Reshaping a nanobody against a PqqD family protein

The starting design was a 122-residue nanobody, modelled with all three CDR loops and part of its framework against a PqqD family protein from Nocardioides. Everything said here about binding, structures and outcomes alike, comes from computed predictions rather than measurements.

Target sequence: MTDSGSSAAGVEPDDRAGAGGPADAGTAVWRRATSTAYVESADESDQRVVVLDLDHLELPPYVFEGSAAQIWGCIDGDRTVAEIVHDLAEAFEVPDDVVGPDVREFVDRLRDLGLIVADDVS

Starting nanobody: QVQLQESGGGLVQAGGSLRLSCAAAGRTSSLAKYGWFRQAPGKEREFVGTMYTFLDKAYYADSVKGRFIISRDNAKNTVYLQMNSLKPEDTAVYYCAAAPAYPIDEEPEFYWGQGTQVTVSS

Backbone model:
């Protein structure tokens, strides 16, 4: 019965764009997982972060350079993704929309690899 | 490109010791990880231990922890595996492996040595 879904199966949905994911990126605060070790390379003009997952010692470590290293540096247990986006956008003197997609994509990949965790995740 | 060559394998009685060497040549300054793996007949290759150049630390599989020690001589680009208190179940071909750190979006590629046989007689 298609119209039984007329209990408004439709759908003025929560298409508040950009709000996605289980942890709601706008409210979750991210920190580095305790199973993660990292070292920042203090090369003169070019910062690198080498990161390893201590739960998967058979795998090579990751290297983060450029914006990836800067995003990693912002994941400190005190900032939401939106706050990281804003802080980086200010540092680069561009609008938040310019950096936002890349930041969200990178954070999602770090989460999927288990290198970061959200504090508000039950 | 990196080339790895293991040496030091042989026959030893249970309770004995051997030291394996892995000489690295080529673009070794980019390497972030050296590893030792082993493969016994009829079994899958298994992780033995690893050393990360950016942390100057070594980590071990539970089965060898406390008996095996990884060390590195940076001047010679050589990694060692000191194997003490050897048991018959340590019998395997031992492989040296190395890798750089890699970006999160790239597929990692290990460099492998040819392997050296270790046989522990009871």
């Amino acid at each position: 019965m298609t119209d039984s879904g007329s209990s408004a199966a439709g759908v003025e949905p929560d298409d508040r764009a950009g709000a996605g994911g289980p942890a709601d990126a706008g409210t979750a605060v991210w920190r580095r997982a305790t199973s993660t070790a990292y070292v920042e390379s203090a090369d003169e003009s070019d910062q690198r972060v080498v990161v390893l997952d201590l739960d998967h010692l058979e795998l090579p470590p990751y290297v983060f350079e450029g914006s990836a290293a800067q995003i990693w540096g912002c994941i400190d247990g005190d900032r939401t993704v939106a706050e990281i986006v804003h802080d980086l956008a200010e540092a680069f003197e561009v609008p938040d929309d310019v950096v936002g997609p890349d930041v969200r994509e990178f954070v999602d990949r770090l989460r999927d690899l288990g290198l970061i965790v959200a504090d508000d995740v039950s | 490109q990196v080339q790895l060559q293991e040496s030091g394998g042989g026959l030893v009685q249970a309770g004995g010791s051997l030291r394996l060497s892995c000489a690295a040549a080529g673009r070794t300054s980019s390497l972030a990880k050296y590893g030792w793996f082993r493969q016994a007949p009829g079994k899958e290759r298994e992780f033995v231990g690893t050393m990360y150049t950016f942390l100057d630390k070594a980590y071990y599989a539970d089965s060898v922890k406390g008996r095996f020690i990884i060390s590195r001589d940076n001047a010679k680009n050589t990694v060692y595996l000191q194997m003490n208190s050897l048991k018959p179940e340590d019998t395997a071909v031992y492989y040296c492996a190395a890798a750089p750190a890699y970006p999160i979006d790239e597929e990692p590629e290990f460099y492998w040595g040819q392997g050296t046989q270790v046989t522990v007689s009871s």

Residues are numbered sequentially along each chain, not by an antibody scheme. The site centred on a target loop running from Leu57 to Pro61. The nanobody's CDR1 and framework lay against this loop, while CDR2 reached the target's strand residues Val39, Val50 and Leu52. CDR3 made backbone hydrogen bonds to the target's Pro61 and Val63, and set its own Ile104 against a hydrophobic patch formed partly by a helix. Each step changed the nanobody and was compared with the baseline, the best design up to that point.

The first step, A32V in CDR1, was predicted to stabilize the complex greatly. Alanine had rested against the target's Pro61, and valine did the same with more hydrocarbon, which probably covered the proline ring better. Next door, the binder's Lys33 gained the target's Pro60 but lost Pro61 and its hydrogen bond to Leu59. Val32 joined the baseline.

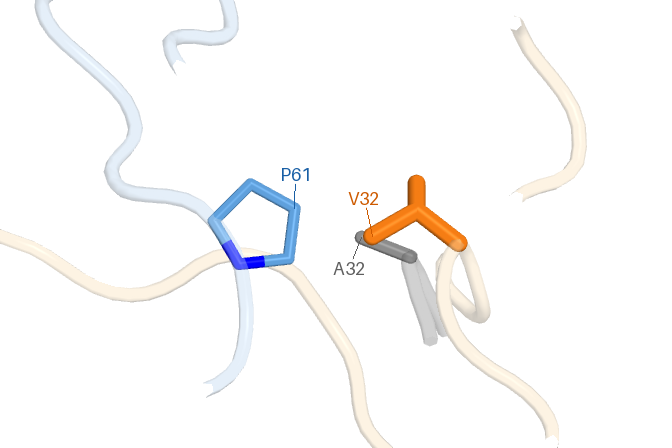
A32V beside the target's Pro61, with the old side chain in gray, the new one in orange and target residues in blue. Dashes in these pictures mark polar contacts in a single prediction; the discussion ignores those that don't recur across predictions.

Y52I, in CDR2, was far inferior by the score. The tyrosine had spanned the target's Leu52, Leu57 and Pro61, whereas the shorter isoleucine reached only Leu52. The binder's Phe54 also came away from Pro61. With these particular neighbours, the ring seemed to supply coverage that was hard to spare, and Tyr52 stayed.

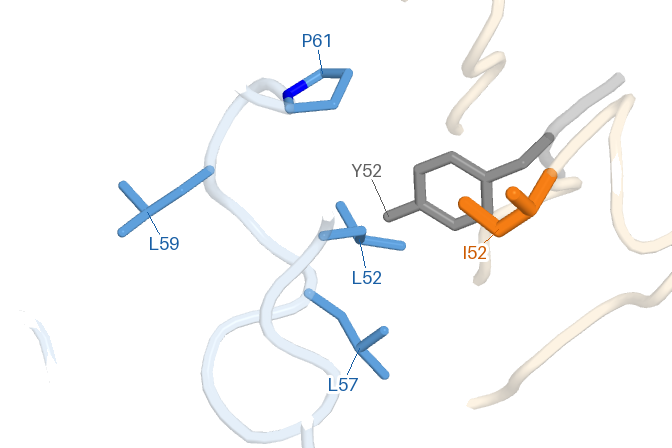
Y52I with the target's Leu52, Leu57, Leu59 and Pro61.

Next came F110Y in CDR3, which was predicted to destabilize the complex. Tyrosine kept phenylalanine's contact with the target's Pro60 and added Glu58, including a hydrogen bond to its backbone. Elsewhere, the binder's Lys33 traded contacts along the loop and its Tyr52 lost the target's Leu57. The new bond may not have repaid that rearrangement or the cost of taking a hydroxyl out of water.

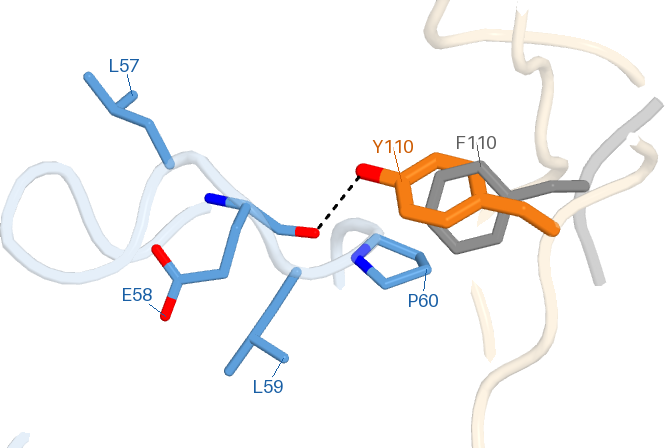
F110Y with the target's Leu57, Glu58, Leu59 and Pro60.

Y102M, also in CDR3, scored as inferior to the baseline. The backbone hydrogen bonds to the target's Pro61 and Val63 survived, as did contact with Pro60 and Tyr62. Methionine did not keep the tyrosine's nonpolar contact with Pro61, however, and the binder's Ala101 lost the target's Val50. A flexible chain probably fitted these prolines less well than a flat ring.

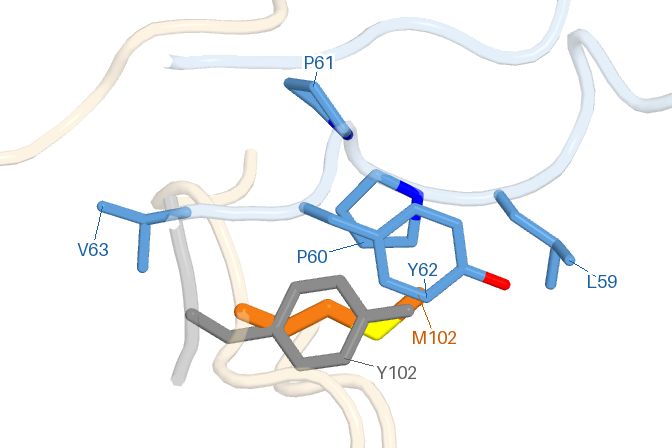
Y102M, with the old binder laid onto the new pose, beside target residues Leu59 through Val63.

The triple change A101V/Y102W/P103M was predicted to be strongly destabilizing. The original CDR3 residues had followed the target from Pro60 to Val63, with Ala101 also touching Val50, but the variant could not be placed reliably. Enlarging three neighbours and removing a proline may have disturbed the backbone pairing, though no single change can be blamed.

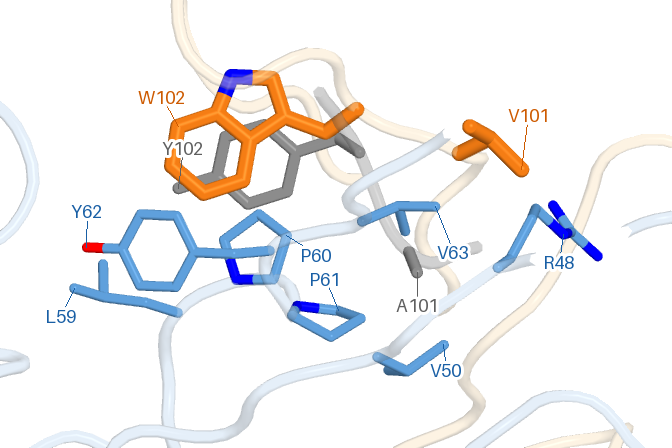
Y102W and A101V with the target's Arg48, Val50 and Leu59 through Val63.

K33I/Y52F/F110G, one change in each CDR, came out far inferior by the score. Lys33 had hydrogen bonded to the backbone of the target's Leu57, Tyr52 had lain against Leu52, Leu57 and Pro61, and Phe110 had covered Pro60. Isoleucine has no side-chain donor and glycine has no side chain, so both losses are plausible causes. The modelled arrangement was too uncertain to tell.

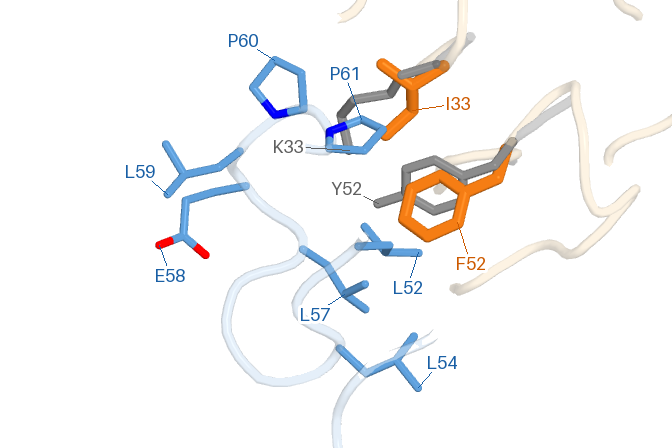
Y52F and K33I, with the variant laid onto the earlier design's pose, near the target's Leu52, Leu54 and Leu57 through Pro61.

A large destabilization was predicted for A101L/P103F/D105P in CDR3. In the baseline, Ala101 and Pro103 both met the target's Val63, and Asp105 formed a salt bridge with its Arg109. The variant had no trustworthy binding geometry. It removed the charge and effectively moved a proline, which could reshape the loop, but these effects cannot be separated.

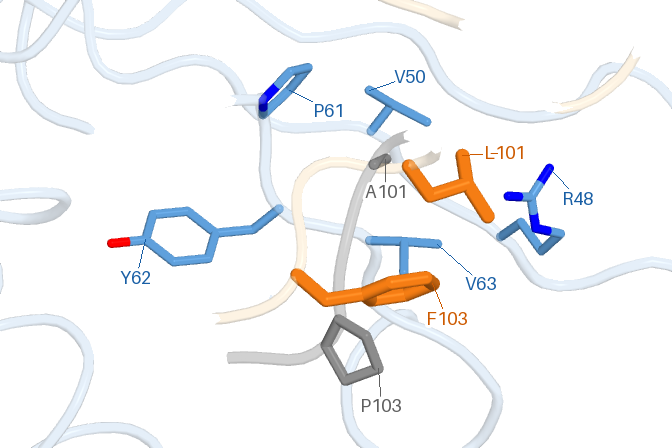
A101L and P103F, with the variant laid onto the earlier design's pose, near the target's Arg48, Val50, Pro61, Tyr62 and Val63.

By the score, Y102R was inferior to the baseline. Arginine preserved the CDR3 backbone pairing, touched the target's Tyr62 and added a hydrogen bond to it. It gave up the tyrosine's nonpolar contacts with Pro60 and Pro61, and the binder's Ala101 again lost the target's Val50. As with methionine, the likely lesson was that covering both prolines mattered, even when a polar bond was offered in exchange.

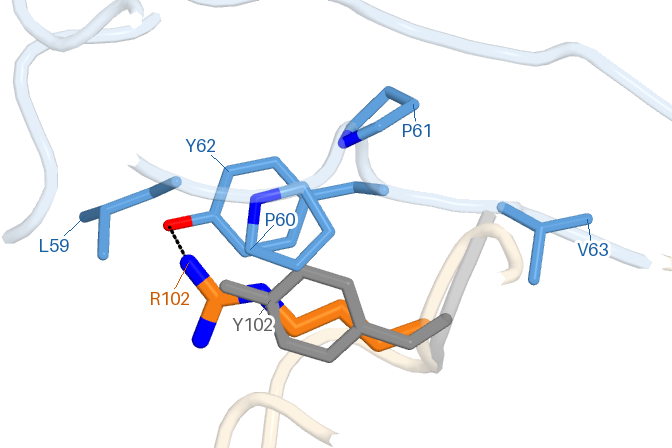
Y102R beside target residues Leu59 through Val63.

P108I, further along CDR3, was predicted to destabilize the complex severely. Both residues touched the target's Pro60, so the direct contact explained little. Despite some gains elsewhere, the binder's Tyr102 lost its nonpolar contacts with the target's Pro61 and Tyr62. Proline restricts the backbone, and here it may have held CDR3 in the shape that seated Tyr102.

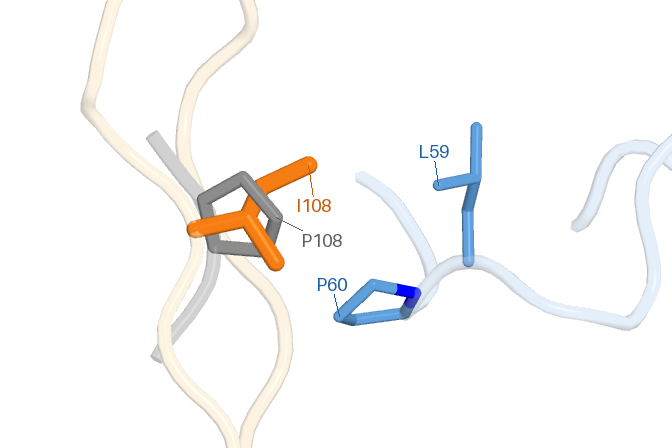
P108I with the target's Leu59 and Pro60.

A101Y on its own was far inferior by the score. The CDR3 alanine had been tucked among the target's Val50, Pro61 and Val63, and with tyrosine no dependable pose emerged. A long, rigid ring was probably too much for a space so close to the paired backbones. The baseline still differed from the start only by A32V.

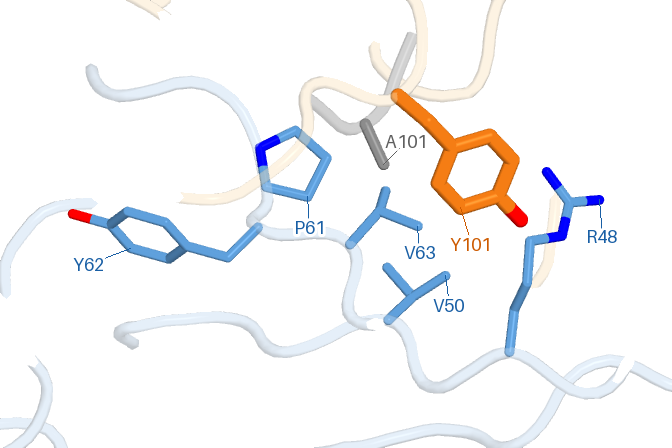
A101Y with the target's Arg48, Val50, Pro61, Tyr62 and Val63.

K33Y, in CDR1, was predicted to stabilize the complex. Like lysine, tyrosine hydrogen bonded to the backbone of the target's Leu57 and touched Leu59 and Pro60, but it also lay against Leu57 and Pro61. The binder's Phe37 and Phe47 picked up the target's Glu58, and its Thr50 picked up Leu57. A broad ring appeared to suit this leucine- and proline-rich loop better than a charged chain. The baseline became A32V/K33Y.

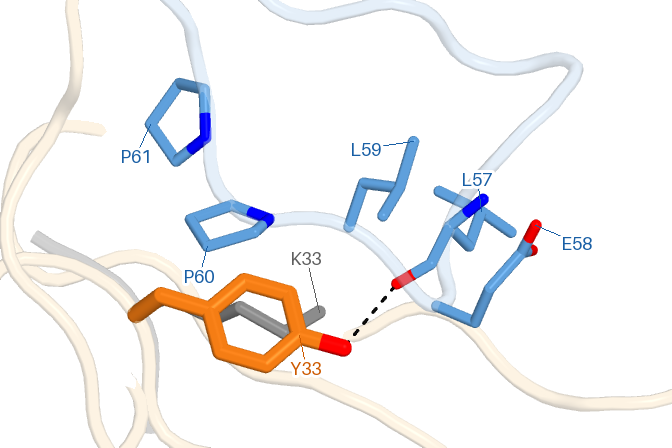
K33Y along the target loop from Leu57 to Pro61.

With L55W in CDR2, the score was essentially level. Leucine had only grazed the target's Val39 and Leu52, while tryptophan settled against both and reached Ala37. There was evidently room for a large side chain, but the added contact brought no predicted benefit, and Leu55 was kept.

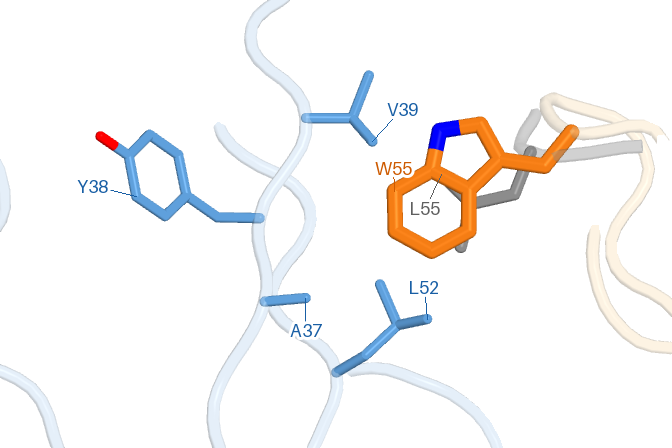
L55W with the target's Ala37, Tyr38, Val39 and Leu52.

D105T in CDR3 left predicted stability about where it was. In this baseline the aspartate made only glancing contact with the target's Arg109, and threonine rested against the arginine without offering a charge. The salt bridge seen earlier came and went between models, suggesting that it contributed little. Asp105 remained.

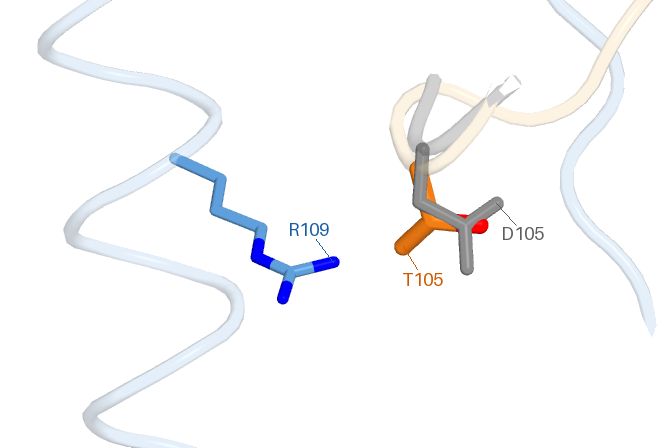
D105T beside the target's Arg109.

A101L, now tried alone, was neither superior nor inferior by the score. Leucine kept alanine's contacts with the target's Pro61 and Val63 and added Val50, while the binder's Pro103 lost Val63. This CDR3 position could thus take an aliphatic side chain, perhaps because leucine adjusts more readily than tyrosine, although the two were tried on different baselines. Ala101 stayed.

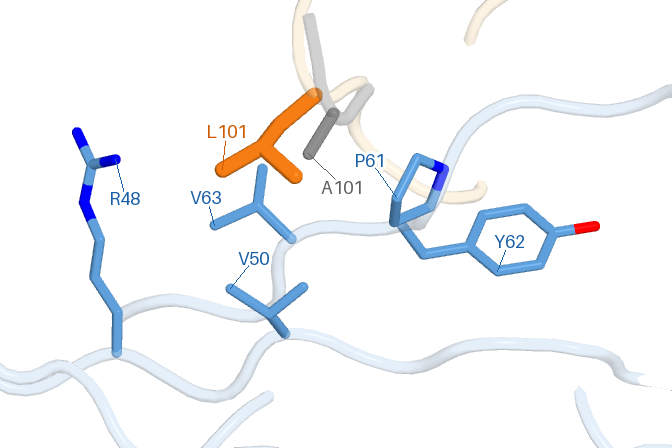
A101L with the target's Arg48, Val50, Pro61, Tyr62 and Val63.

Y52F made no appreciable difference to predicted stability. Phenylalanine held the CDR2 tyrosine's contacts with the target's Leu52 and Pro61 and also touched Leu57. The hydroxyl therefore looked dispensable, with nonpolar surface doing the work. The change was not carried forward.

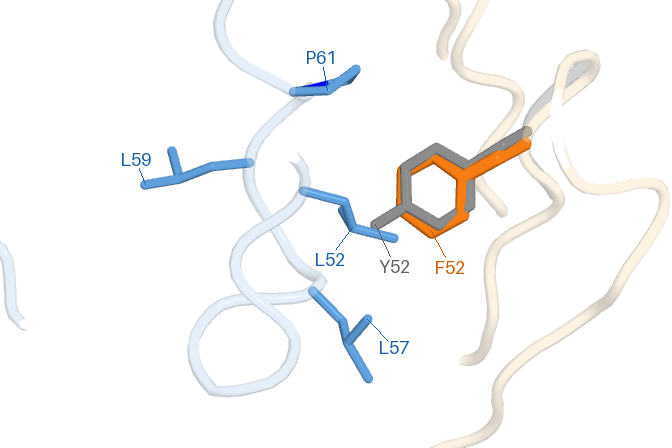
Y52F with the target's Leu52, Leu57, Leu59 and Pro61.

Y33F in CDR1 scored about even with the baseline. Phenylalanine lost the hydrogen bond to the target's Leu57, along with contact to Leu57 and Pro61, but kept Leu59 and Pro60 and gained Glu58. The binder's Tyr52 now bonded to the Leu57 backbone instead. Either the ring mattered more than its hydroxyl or this neighbour made up the loss. Tyr33 was retained.

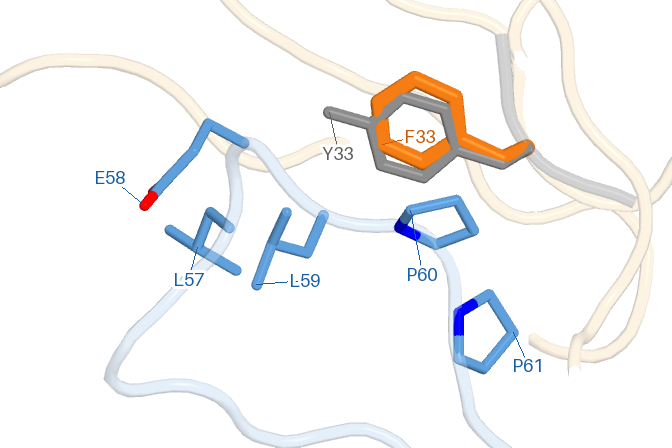
Y33F along the target loop from Leu57 to Pro61.

The combination Y52I/F54V/P100F was superior by the score. In CDR2, Ile52 kept the target's Leu52 and lost Pro61, while Val54 kept Val50 and gave up Val39, Leu52 and Pro61. In CDR3, Phe100 only brushed the target's Pro60 and Pro61, as proline had. The binder's Tyr59 gained the target's Leu52, and Asp105 regained its salt bridge to Arg109.

These contacts do not readily explain the gain, and none of the three changes can be credited alone. Y52I had been costly earlier, so its effect seemed to depend on its surroundings, which now included two new partners and a Tyr33 covering the target's Leu57 and Pro61. All three changes entered the baseline.

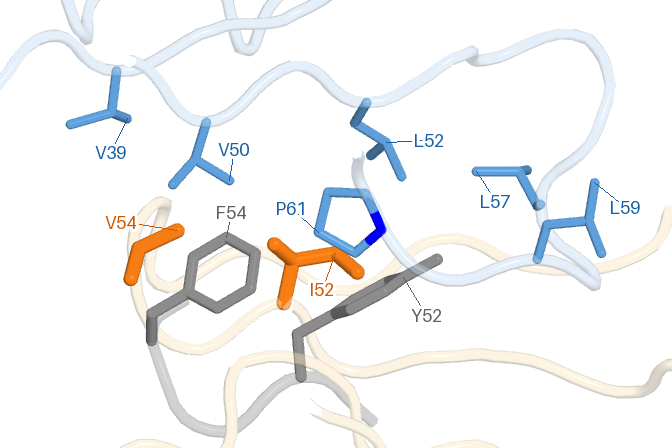
F54V and Y52I with the target's Val39, Val50, Leu52, Leu57, Leu59 and Pro61.

T50Y in CDR2 was predicted to destabilize the complex substantially. Threonine had touched the target's Leu57, and tyrosine kept that contact while hydrogen bonding to its backbone. But the binder's Tyr33 lost its own bond to Leu57, Phe37 lost the target's Glu58, and the salt bridge to Arg109 disappeared. The bulky newcomer probably crowded a spot that was already well filled, so Thr50 stayed.

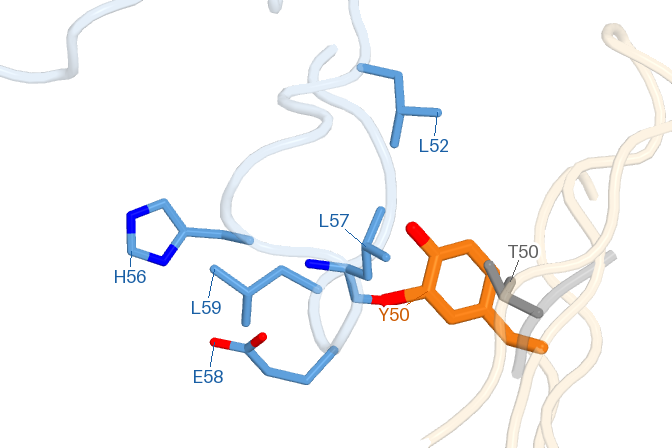
T50Y with the target's Leu52 and His56 through Leu59.

The best design overall was A32V/K33Y/Y52I/F54V/P100F. It was far superior to the start by the score, and its interface was predicted with confidence.

Final nanobody: QVQLQESGGGLVQAGGSLRLSCAAAGRTSSLVYYGWFRQAPGKEREFVGTMITVLDKAYYADSVKGRFIISRDNAKNTVYLQMNSLKPEDTAVYYCAAAFAYPIDEEPEFYWGQGTQVTVSS

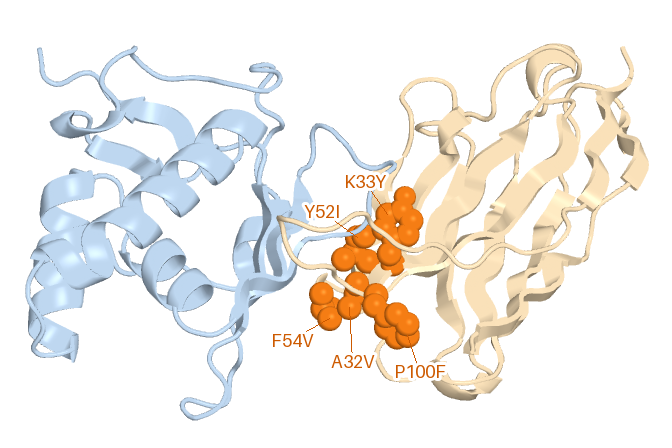
The whole final complex, with the target in pale blue, the binder in pale orange and side chains that differ from the start as orange spheres.

For this target, the predictions favor close nonpolar coverage of the loop from Leu57 to Pro61. On the binder, that means valine at 32, an aromatic ring at 33, tyrosine at 102 over the prolines, and Pro108 and Phe110 beside the target's Pro60. The best model also kept the CDR3 backbone paired with the target's Pro61 and Val63, and Ile104 against its Tyr62, Phe64, Phe106 and Leu113, although Ile104 was never varied. Binder positions 52 and 54 suit hydrophobic residues chosen together with their neighbours, position 101 accepts alanine or leucine, and positions 55 and 105 appear forgiving.

The predictions argue against tyrosine at binder positions 50, 101 and 110, flexible chains at 102, isoleucine in place of Pro108, and several bulky changes at once in the paired stretch of CDR3. They also discourage adding a hydrogen bond at the expense of existing contacts, since the new bonds at 50, 102 and 110 each came with an inferior score.